Target: a toxin of the RelE/StbE family of addiction modules, from the Terrabacteria group (possibly one domain of it): MKVVWNNRFKRAFKKLIKKNHELQNKITTVLILLSEDPFTPSLKSHKLTGNLSELWSCSVSYDCRIIFTFSQDKNSEESLIILVDIGSHDEVY
Starting binder, a 90-residue minibinder: MNRKLKEKLIRALISILKMGNRKISSKFRREAKKLIKDIEKGDSPDSEIREQIQEVLKLLVKASDNDDDDEEDDEIDELFFKLIELILAL

Predicted starting complex, target first:
């Protein structure tokens, strides 16, 4: 699946890795797994309730998760993962 | 690693080296040149190339770490995310 970067995700990602360089490798590993299979068991992907945008969450570490949604490329009908946000529970929920 | 992806990686690294940005450290320049040679030679497994790219990305994060909001930081950021996209394709 192809990954698409939301501007909010980009800003949150940079902020996190400036504070904790260790997270750079962990996040990249999770992004690789998301692009291969977002339902890989270690990701613990689950759909969020009570939202209108069909958002999903997956785990990066104890207090770090990625918020994403599924979409489809208009031209190729290729499945897309749109990366929406990243951070702690309180920052992304 | 396929030939198209190899060319994209080398082009991205060369683009950073050509920027002439003072924030790009001499350590980054040395490691990026070494990485280009390793990619061109093709003897390293993709997992090792990913690790090397991750190391140069850390050096780019340091380069964009100051408070200045100038246009050179935007160029560094664009290439930073481009390199991550290329890692995902490995």
């Amino acid at each position: 699946m192809k990954v698409v970067w939301n501007n909010r995700f980009k800003r949150a990602f940079k902020k996190l890795i400036k504070k904790n360089h260790e997270l750079q490798n962990k996040i990249t590993t999770v992004l690789i797994l998301l692009s291969e299979d977002p339902f890989t068991p270690s990701l613990k992907s689950h759909k969020l309730t009570g939202n209108l945008s069909e958002l999903w969450s997956c785990s990066v570490s104890y207090d770090c998760r990625i918020i994403f949604t599924f979409s489809q490329d208009k031209n190729s009908e290729e499945s897309l993962i749109i990366l929406v946000d990243i951070g702690s529970h309180d920052e992304v929920y | 690693m396929n030939r198209k992806l190899k060319e994209k990686l080398i082009r991205a690294l060369i683009s950073i080296l050509k920027m002439g940005n003072r924030k790009i450290s001499s350590k980054f320049r040395r490691e990026a040149k070494k990485l280009i040679k390793d990619i061109e030679k093709g003897d390293s497994p993709d997992s090792e190339i990913r690790e090397q790219i991750q190391e140069v990305l850390k050096l780019l994060v340091k380069a964009s770490d100051n408070d200045d909001d100038d246009e050179e930081d935007d160029e560094i950021d664009e290439l930073f995310f481009k390199l991550i996209e290329l890692i995902l394709a490995l």

Every structure and outcome here is computed, not measured, so real binding may turn out differently.

## Trial 1: Arg22→Gly + Lys58→Val + Glu85→Asp

What happens when the starting design takes three changes at once, at Arg22 in a loop, Lys58 in helix 3 and Glu85 in helix 4?

Result: The mutant ranks better and becomes the best design so far. Asp85 keeps the hydrogen bond and the packing that Glu85 made with the target's Trp5. Position 58 still only grazes the target's Gln24 and Asn25, and position 22 has no steady contact before or after. Nearby, the binder's Leu57 now packs on the target's Gln24, while its Val61 and Lys62 reach the target's His21. Two backbone hydrogen bonds, from the binder's Gln54 and Ser64, disappear. The three changes came together, so none can be credited alone.

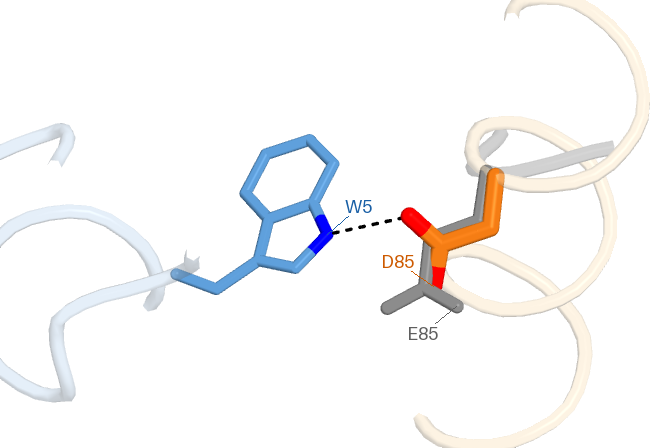
Close-up of Glu85→Asp, with the old side chain gray, the new one orange and the target's Trp5 blue. Throughout, dashed lines are the polar contacts of just the one model drawn; the text counts only contacts that most of the models share.

## Trial 2: Ile84→Met

Ile84 sits in helix 4 of the binder. Does methionine do better there?

Result: It makes no real difference; the mutant ranks about the same, and the best design so far stays as it was. Ile84 packs on the target's Trp5 and Phe13, and Met84 keeps both while adding Thr28. The binder's Leu88 gains Trp5, but its Leu57 loses Gln24. Both side chains are nonpolar, which probably explains why they suit the same patch.

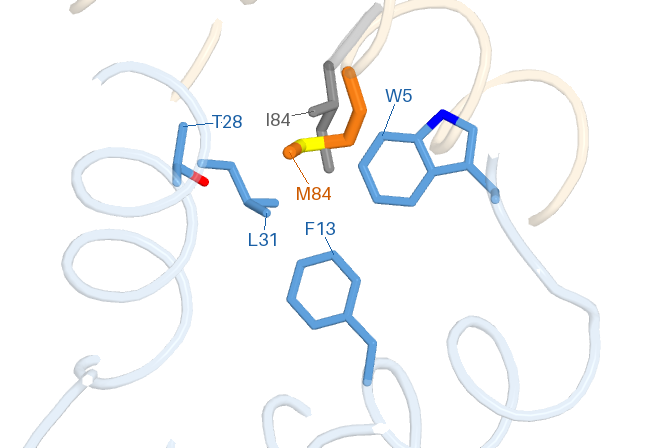
Close-up of Ile84→Met, with the target's Trp5, Phe13, Thr28 and Leu31.

## Trial 3: Arg50→Ile + Gln54→Asn

Can two changes in helix 3, one swapping a charged side chain for a greasy one and the other shortening an amide, help the design from Trial 1?

Result: This mutant is predicted to bind better, and it is now the best design so far. Asn54 packs on the target's Gln24 and Thr28 and hydrogen-bonds to Thr28, where Gln54 only packed on Thr28. Ile50 touches Thr28 and Ile32 lightly, whereas Arg50 packed more firmly on Ile32. The binder's Val58 now packs on the target's His21 and Gln24, though its Val61 and Asp65 lose contacts with His21, and its Phe80 loses Ile17. The gains around Asn54 may outweigh those losses, but the pair was not separated.

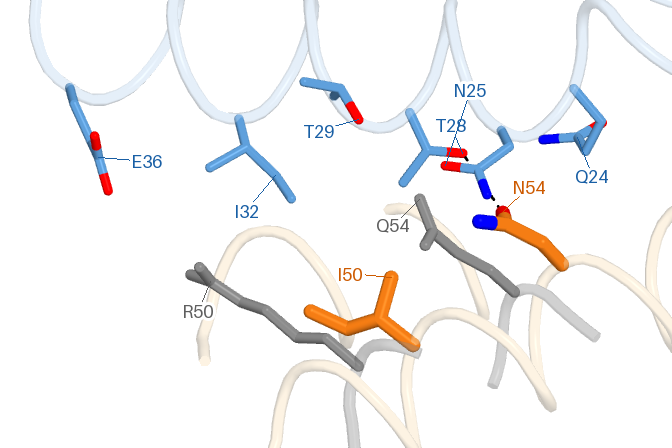
Close-up of Gln54→Asn and Arg50→Ile, with the target's Gln24, Asn25, Thr28, Thr29, Ile32 and Glu36.

## Trial 4: Asp65→His + Asp77→Ser + Phe81→Lys

What if two acidic residues, Asp65 in helix 3 and Asp77 in helix 4, are replaced along with the aromatic Phe81 in helix 4?

Result: The mutant ranks far worse, so the Trial 3 design is kept. Before the changes, Asp65 and Asp77 form salt bridges with the target's Lys18 and Lys14, and Phe81 packs on Trp5, Lys10 and Phe13. Afterward, the model cannot place the three new side chains reliably. A likely factor is charge: the mutant gives up two acids facing lysines and adds a lysine of its own close to Lys10.

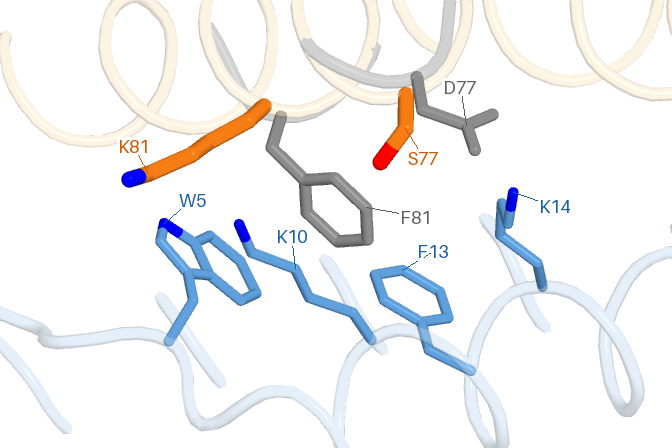
Close-up of Phe81→Lys and Asp77→Ser, the mutant laid onto the earlier design's pose, with the target's Trp5, Lys10, Phe13 and Lys14.

## Trial 5: Lys62→Gln + Asp65→Glu + Phe81→Ala

Here Lys62 and Asp65 in helix 3 get fairly similar replacements, while Phe81 in helix 4 is cut back to alanine. Does the design tolerate it?

Result: No, it is predicted to bind far worse, and the best design so far is unchanged. Lys62 had packed on the target's His21, Asp65 had paired with Lys18, and Phe81 had covered Trp5, Lys10 and Phe13. None of the replacements has a dependable modelled position. Alanine is much smaller than phenylalanine, so lost packing probably contributes, although the other two changes may matter too.

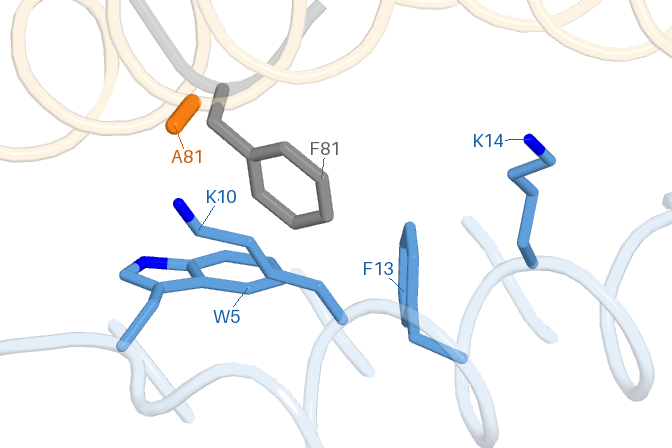
Close-up of Phe81→Ala, with the target's Trp5, Lys10, Phe13 and Lys14.

## Trial 6: Phe80→Leu + Phe81→His

Two neighboring phenylalanines in helix 4 change together. Can a leucine and a histidine take their place?

Result: Far worse is the predicted ranking, and the mutant is not carried forward. Phe80 packed on the target's Phe13, and Phe81 on Trp5, Lys10 and Phe13; Leu80 and His81 each make only slight contact with Trp5. Around them, the binder's Asp77 no longer packs on Lys14, Ile84 loses Phe13, and Asp85 loses its hydrogen bond to Trp5. Both replacements are smaller than phenylalanine, which may leave this patch poorly filled.

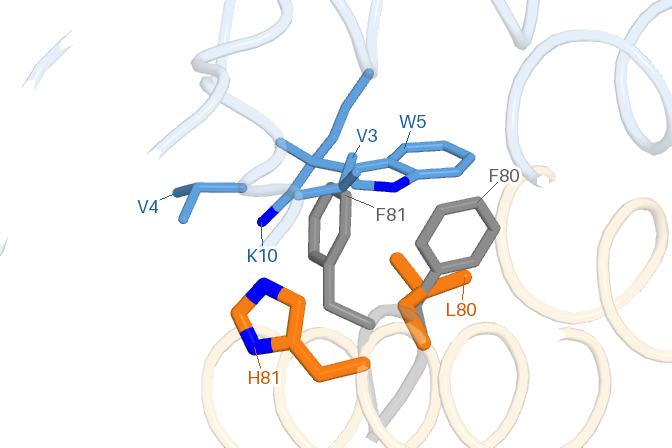
Close-up of Phe81→His and Phe80→Leu, the old binder laid onto the new pose, with the target's Val3, Val4, Trp5 and Lys10.

## Trial 7: Glu51→Pro + Lys62→Tyr + Leu88→Gln

How does the binder respond to changes at Glu51 and Lys62 in helix 3 and at Leu88 near the end of helix 4?

Result: It ranks far worse, leaving the Trial 3 design in place. Leu88 had packed on the target's Val3, Leu31 and Ile32, and Lys62 on His21, while Glu51 merely brushed Asn25. The new side chains have no reliable placement. Glutamine is polar and so probably a poor match for that greasy trio, but the trial cannot separate its effect from the others.

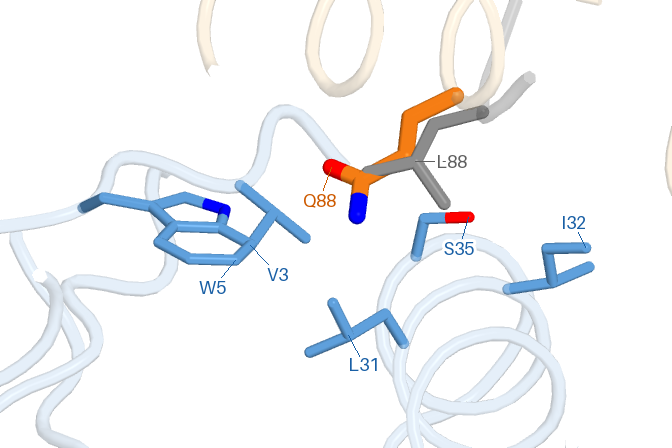
Close-up of Leu88→Gln, with the target's Val3, Trp5, Leu31, Ile32 and Ser35.

## Trial 8: Val58→Leu + Phe80→Glu

Is a larger greasy residue at position 58 in helix 3 compatible with an acid at position 80 in helix 4?

Result: This combination is predicted to bind far worse and is dropped. Leu58 packs on the target's His21 and Gln24, just as Val58 did. Glu80 gains a salt bridge with Lys14 but gives up the packing of Phe80 on Phe13. Asn54 also loses its packing on Gln24 and its hydrogen bond to Thr28. The new charge pair apparently does not make up for what is lost.

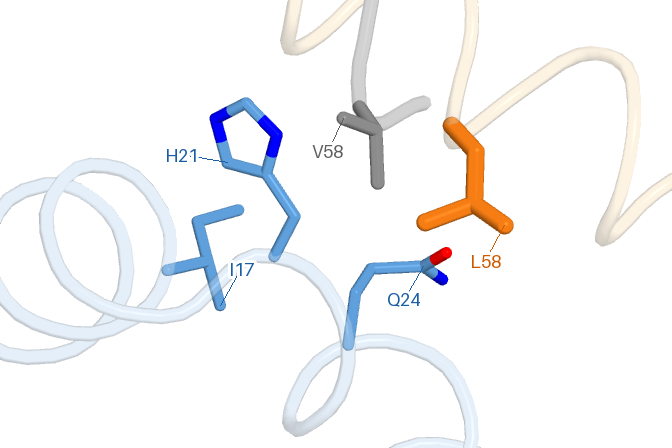
Close-up of Val58→Leu, with the target's Ile17, His21 and Gln24.

## Trial 9: Asn54→Thr + Ile84→Trp

Does a bulky aromatic at position 84 in helix 4 work beside a threonine at position 54 in helix 3?

Result: The mutant ranks far worse, and the best design so far stands. Trp84 keeps the target's Trp5 and Phe13 and adds Thr28 and Leu31. Yet the binder's Ile87 loses Thr28 and Ile32, and its Leu57 loses Gln24. Thr54 still packs on Thr28 but no longer hydrogen-bonds to it, making a backbone hydrogen bond to Gln24 instead. Tryptophan's size may push neighbors out of place.

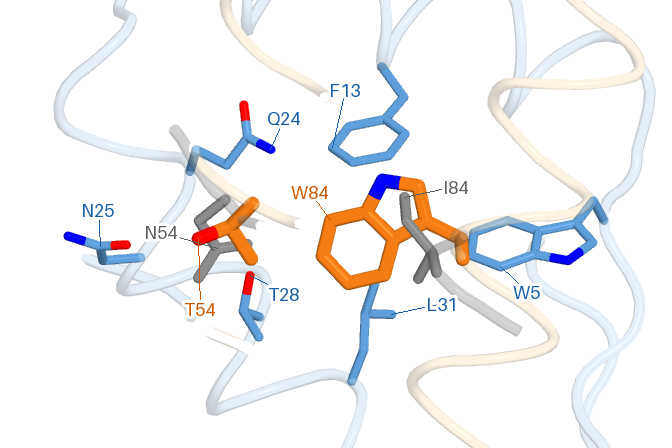
Close-up of Ile84→Trp and Asn54→Thr, with the target's Trp5, Phe13, Gln24, Asn25, Thr28 and Leu31.

## Trial 10: Glu51→Met + Phe80→Tyr + Leu88→Phe

Glu51 lies in helix 3, Phe80 and Leu88 in helix 4. What do a methionine and two aromatics bring?

Result: Despite rich contacts, the mutant is predicted to bind far worse and is set aside. Tyr80 still packs on the target's Phe13 and adds a hydrogen bond to Gln24. Phe88 holds Val3, Leu31 and Ile32 and adds Trp5. Met51 loses only the faint touch that Glu51 had on Asn25. The contacts do not explain the drop.

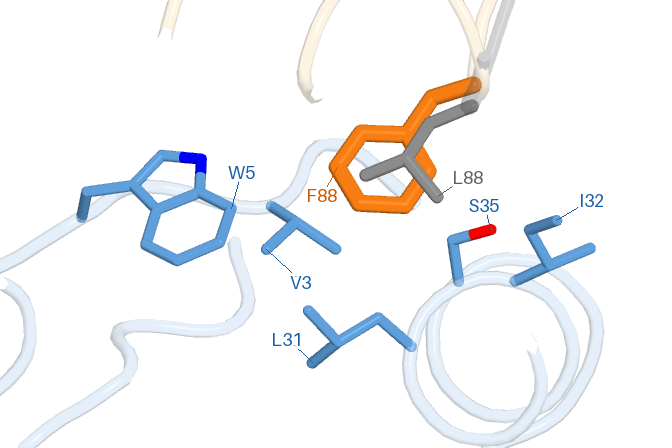
Close-up of Leu88→Phe, with the target's Val3, Trp5, Leu31, Ile32 and Ser35.

## Trial 11: Asp65→Glu + Ile87→Leu + Leu88→Met

All three replacements are close relatives of the originals, one in helix 3 and two in helix 4. Is that close enough?

Result: Not according to the model: the mutant ranks far worse and goes no further. Glu65 still packs on the target's Lys18 but trades its salt bridge for a hydrogen bond to His21. Leu87 keeps Ile32 and loses Thr28, while Met88 retains all of Leu88's contacts. The lost salt bridge may contribute, though the size of the drop remains largely unexplained.

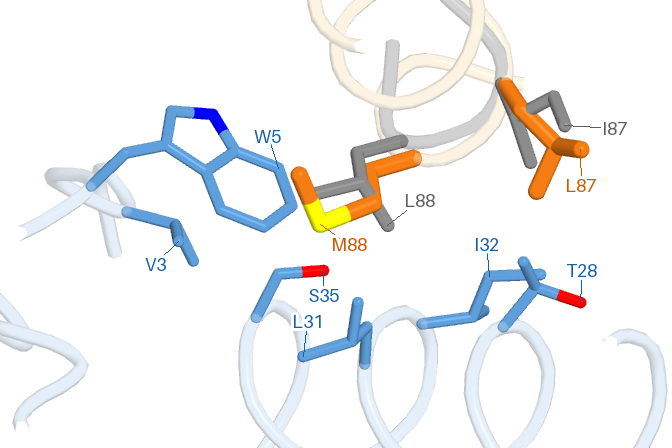
Close-up of Leu88→Met and Ile87→Leu, with the target's Val3, Trp5, Thr28, Leu31, Ile32 and Ser35.

## Trial 12: Val61→Trp + Asp77→Asn + Phe80→Trp

What do two tryptophans, at position 61 in helix 3 and position 80 in helix 4, do alongside the loss of an acid at position 77 in helix 4?

Result: Predicted binding is far worse, and the Trial 3 design remains the best so far. Trp61 packs on the target's Ile17 and Lys18, as Val61 did. Trp80 leaves Phe13 for Ile17 and Gln24. Asn77 still packs on Lys14 but, being uncharged, cannot form the salt bridge that Asp77 made. That loss probably hurts, but its share is unknown.

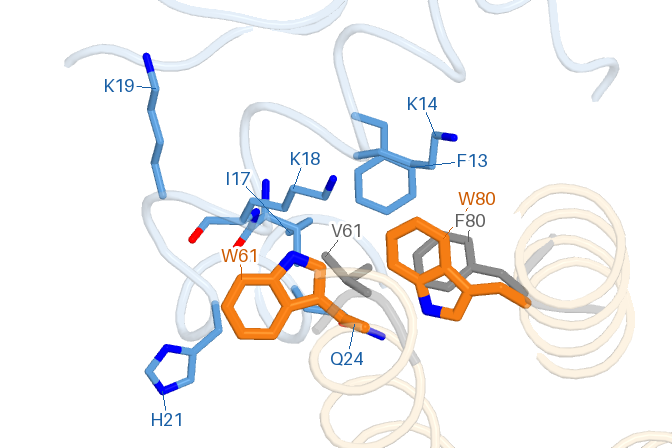
Close-up of Val61→Trp and Phe80→Trp, with the target's Phe13, Lys14, Ile17, Lys18, Lys19, His21 and Gln24.

## Trial 13: Ile84→Met

The change from Trial 2 returns, this time in the Trial 3 design, which carries Ile50 and Asn54. Is the answer the same?

Result: This time the mutant ranks better and becomes the best design so far. Met84 packs on the target's Trp5 and Phe13, exactly as Ile84 did. Elsewhere, the binder's Asn54 gains a hydrogen bond to Gln24, and its Leu88 gains packing on Trp5. As the only change, methionine earns the credit, but only in this setting, since it brought no clear gain in Trial 2.

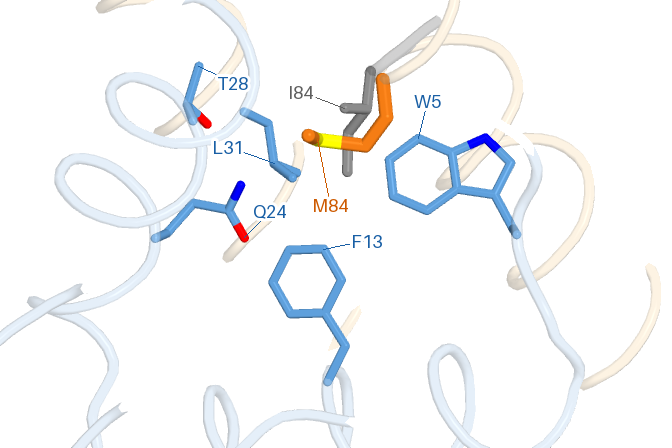
Close-up of Ile84→Met, with the target's Trp5, Phe13, Gln24, Thr28 and Leu31.

## Trial 14: Lys23→Phe + Glu51→Asn + Leu57→Val

Lys23 is in a loop, Glu51 and Leu57 in helix 3. Can all three change without harm?

Result: The mutant is predicted to bind far worse, so the design with Met84 is kept. Positions 23 and 51 have no steady contact with the target before or after, and Val57 still packs on Gln24 as Leu57 did. The contacts offer no explanation.

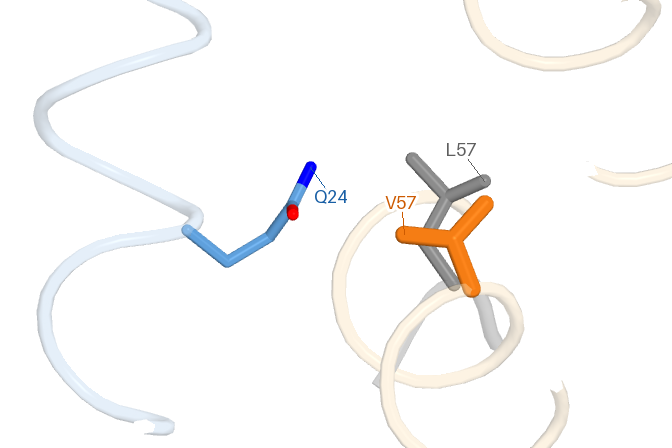
Close-up of Leu57→Val, with the target's Gln24.

## Trial 15: Leu90→Arg

Leu90 is the binder's last residue, in a loop. Is a positive charge useful there?

Result: It ranks worse, and the change is not adopted. Leu90 has no steady contact; Arg90 lightly touches the target's Ile32 and Glu36. Meanwhile, the binder's Asn54 loses its hydrogen bond to Gln24. Arginine's charge could suit Glu36, but so slight a contact seems to add little.

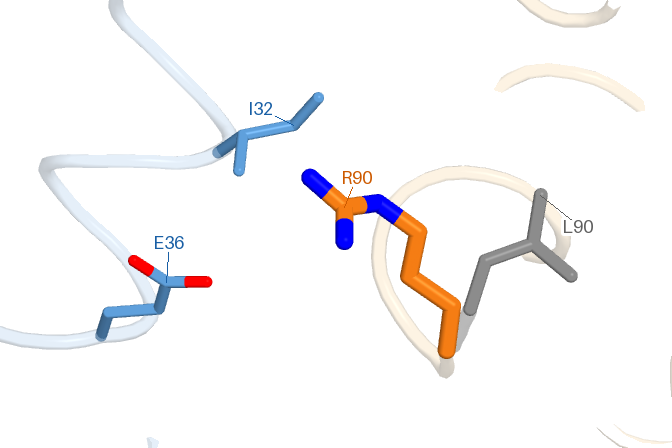
Close-up of Leu90→Arg, with the target's Ile32 and Glu36.

## Trial 16: Leu57→Val + Asn66→Asp + Leu90→Arg

What if Arg90 comes with two changes in helix 3, at Leu57 and Asn66?

Result: The mutant ranks far worse, and the Trial 13 design is retained. Arg90 now packs on the target's Ile32 and forms a salt bridge with Glu36. Val57 keeps its packing on Gln24, and position 66 has no steady contact either way. Even a well-formed charge pair at the end of the chain does not rescue this combination, and the contacts do not show why.

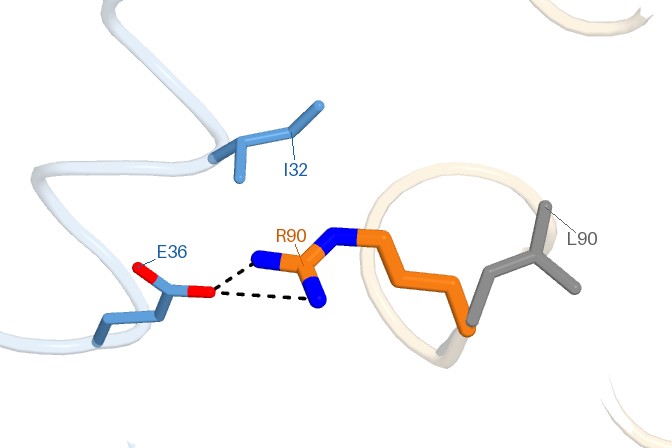
Close-up of Leu90→Arg, with the target's Ile32 and Glu36.

## Trial 17: Asp74→Arg + Leu90→Arg

Does Arg90 fare differently when Asp74, in helix 4, also becomes arginine?

Result: The mutant ranks about the same, so the best design so far does not change. Neither arginine makes steady contact with the target. The binder's Ser64 gains a backbone hydrogen bond to Lys18, while its Asn54 loses the one to Gln24. That exchange may roughly balance, but the contacts do not settle it.

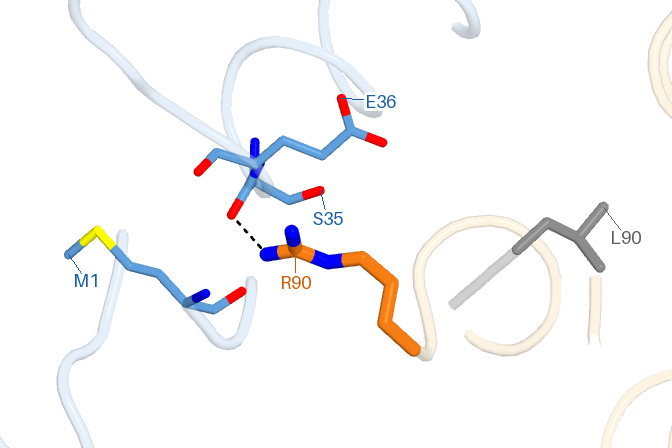
Close-up of Leu90→Arg, the old binder laid onto the new pose, with the target's Met1, Ser35 and Glu36.

## Which design is the overall best?

It is the Trial 13 mutant, which ranks far better than the start and carries Arg22→Gly + Arg50→Ile + Gln54→Asn + Lys58→Val + Ile84→Met + Glu85→Asp: MNRKLKEKLIRALISILKMGNGKISSKFRREAKKLIKDIEKGDSPDSEIIEQINEVLVLLVKASDNDDDDEEDDEIDELFFKLMDLILAL

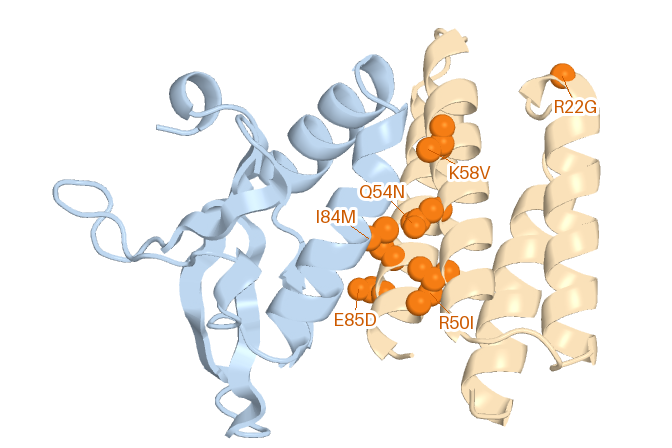
The whole final complex, target pale blue and binder pale orange, with the side chains that differ from the start as orange spheres.

## What does this target want from a binder?

The predictions favor a greasy, partly aromatic face on helix 4. Phe81 covers the target's Trp5, Lys10 and Phe13, Phe80 packs on Phe13, and Leu88 sits against Val3, Trp5, Leu31 and Ile32. Every replacement tried at these three positions ranks far worse, even close relatives, but always alongside other changes. At position 84, methionine is the best supported choice, while tryptophan came with a large drop in a pair.

The target's lysines call for acids: Asp65 faces Lys18 and Asp77 faces Lys14. Mutants that replace either one rank far worse, again in combinations. Asp85 keeps a hydrogen bond to Trp5.

On helix 3, the predictions favor the small amide of Asn54 near Gln24, Asn25 and Thr28, with Leu57 and Val58 packing close by. Both mutants with Val57 rank far worse, though neither isolates it.

What to avoid, as far as the models can say, is shrinking or charging the phenylalanines, removing the acids that face lysines, and counting on an arginine at position 90, which ranks worse alone. More contacts do not guarantee a better ranking.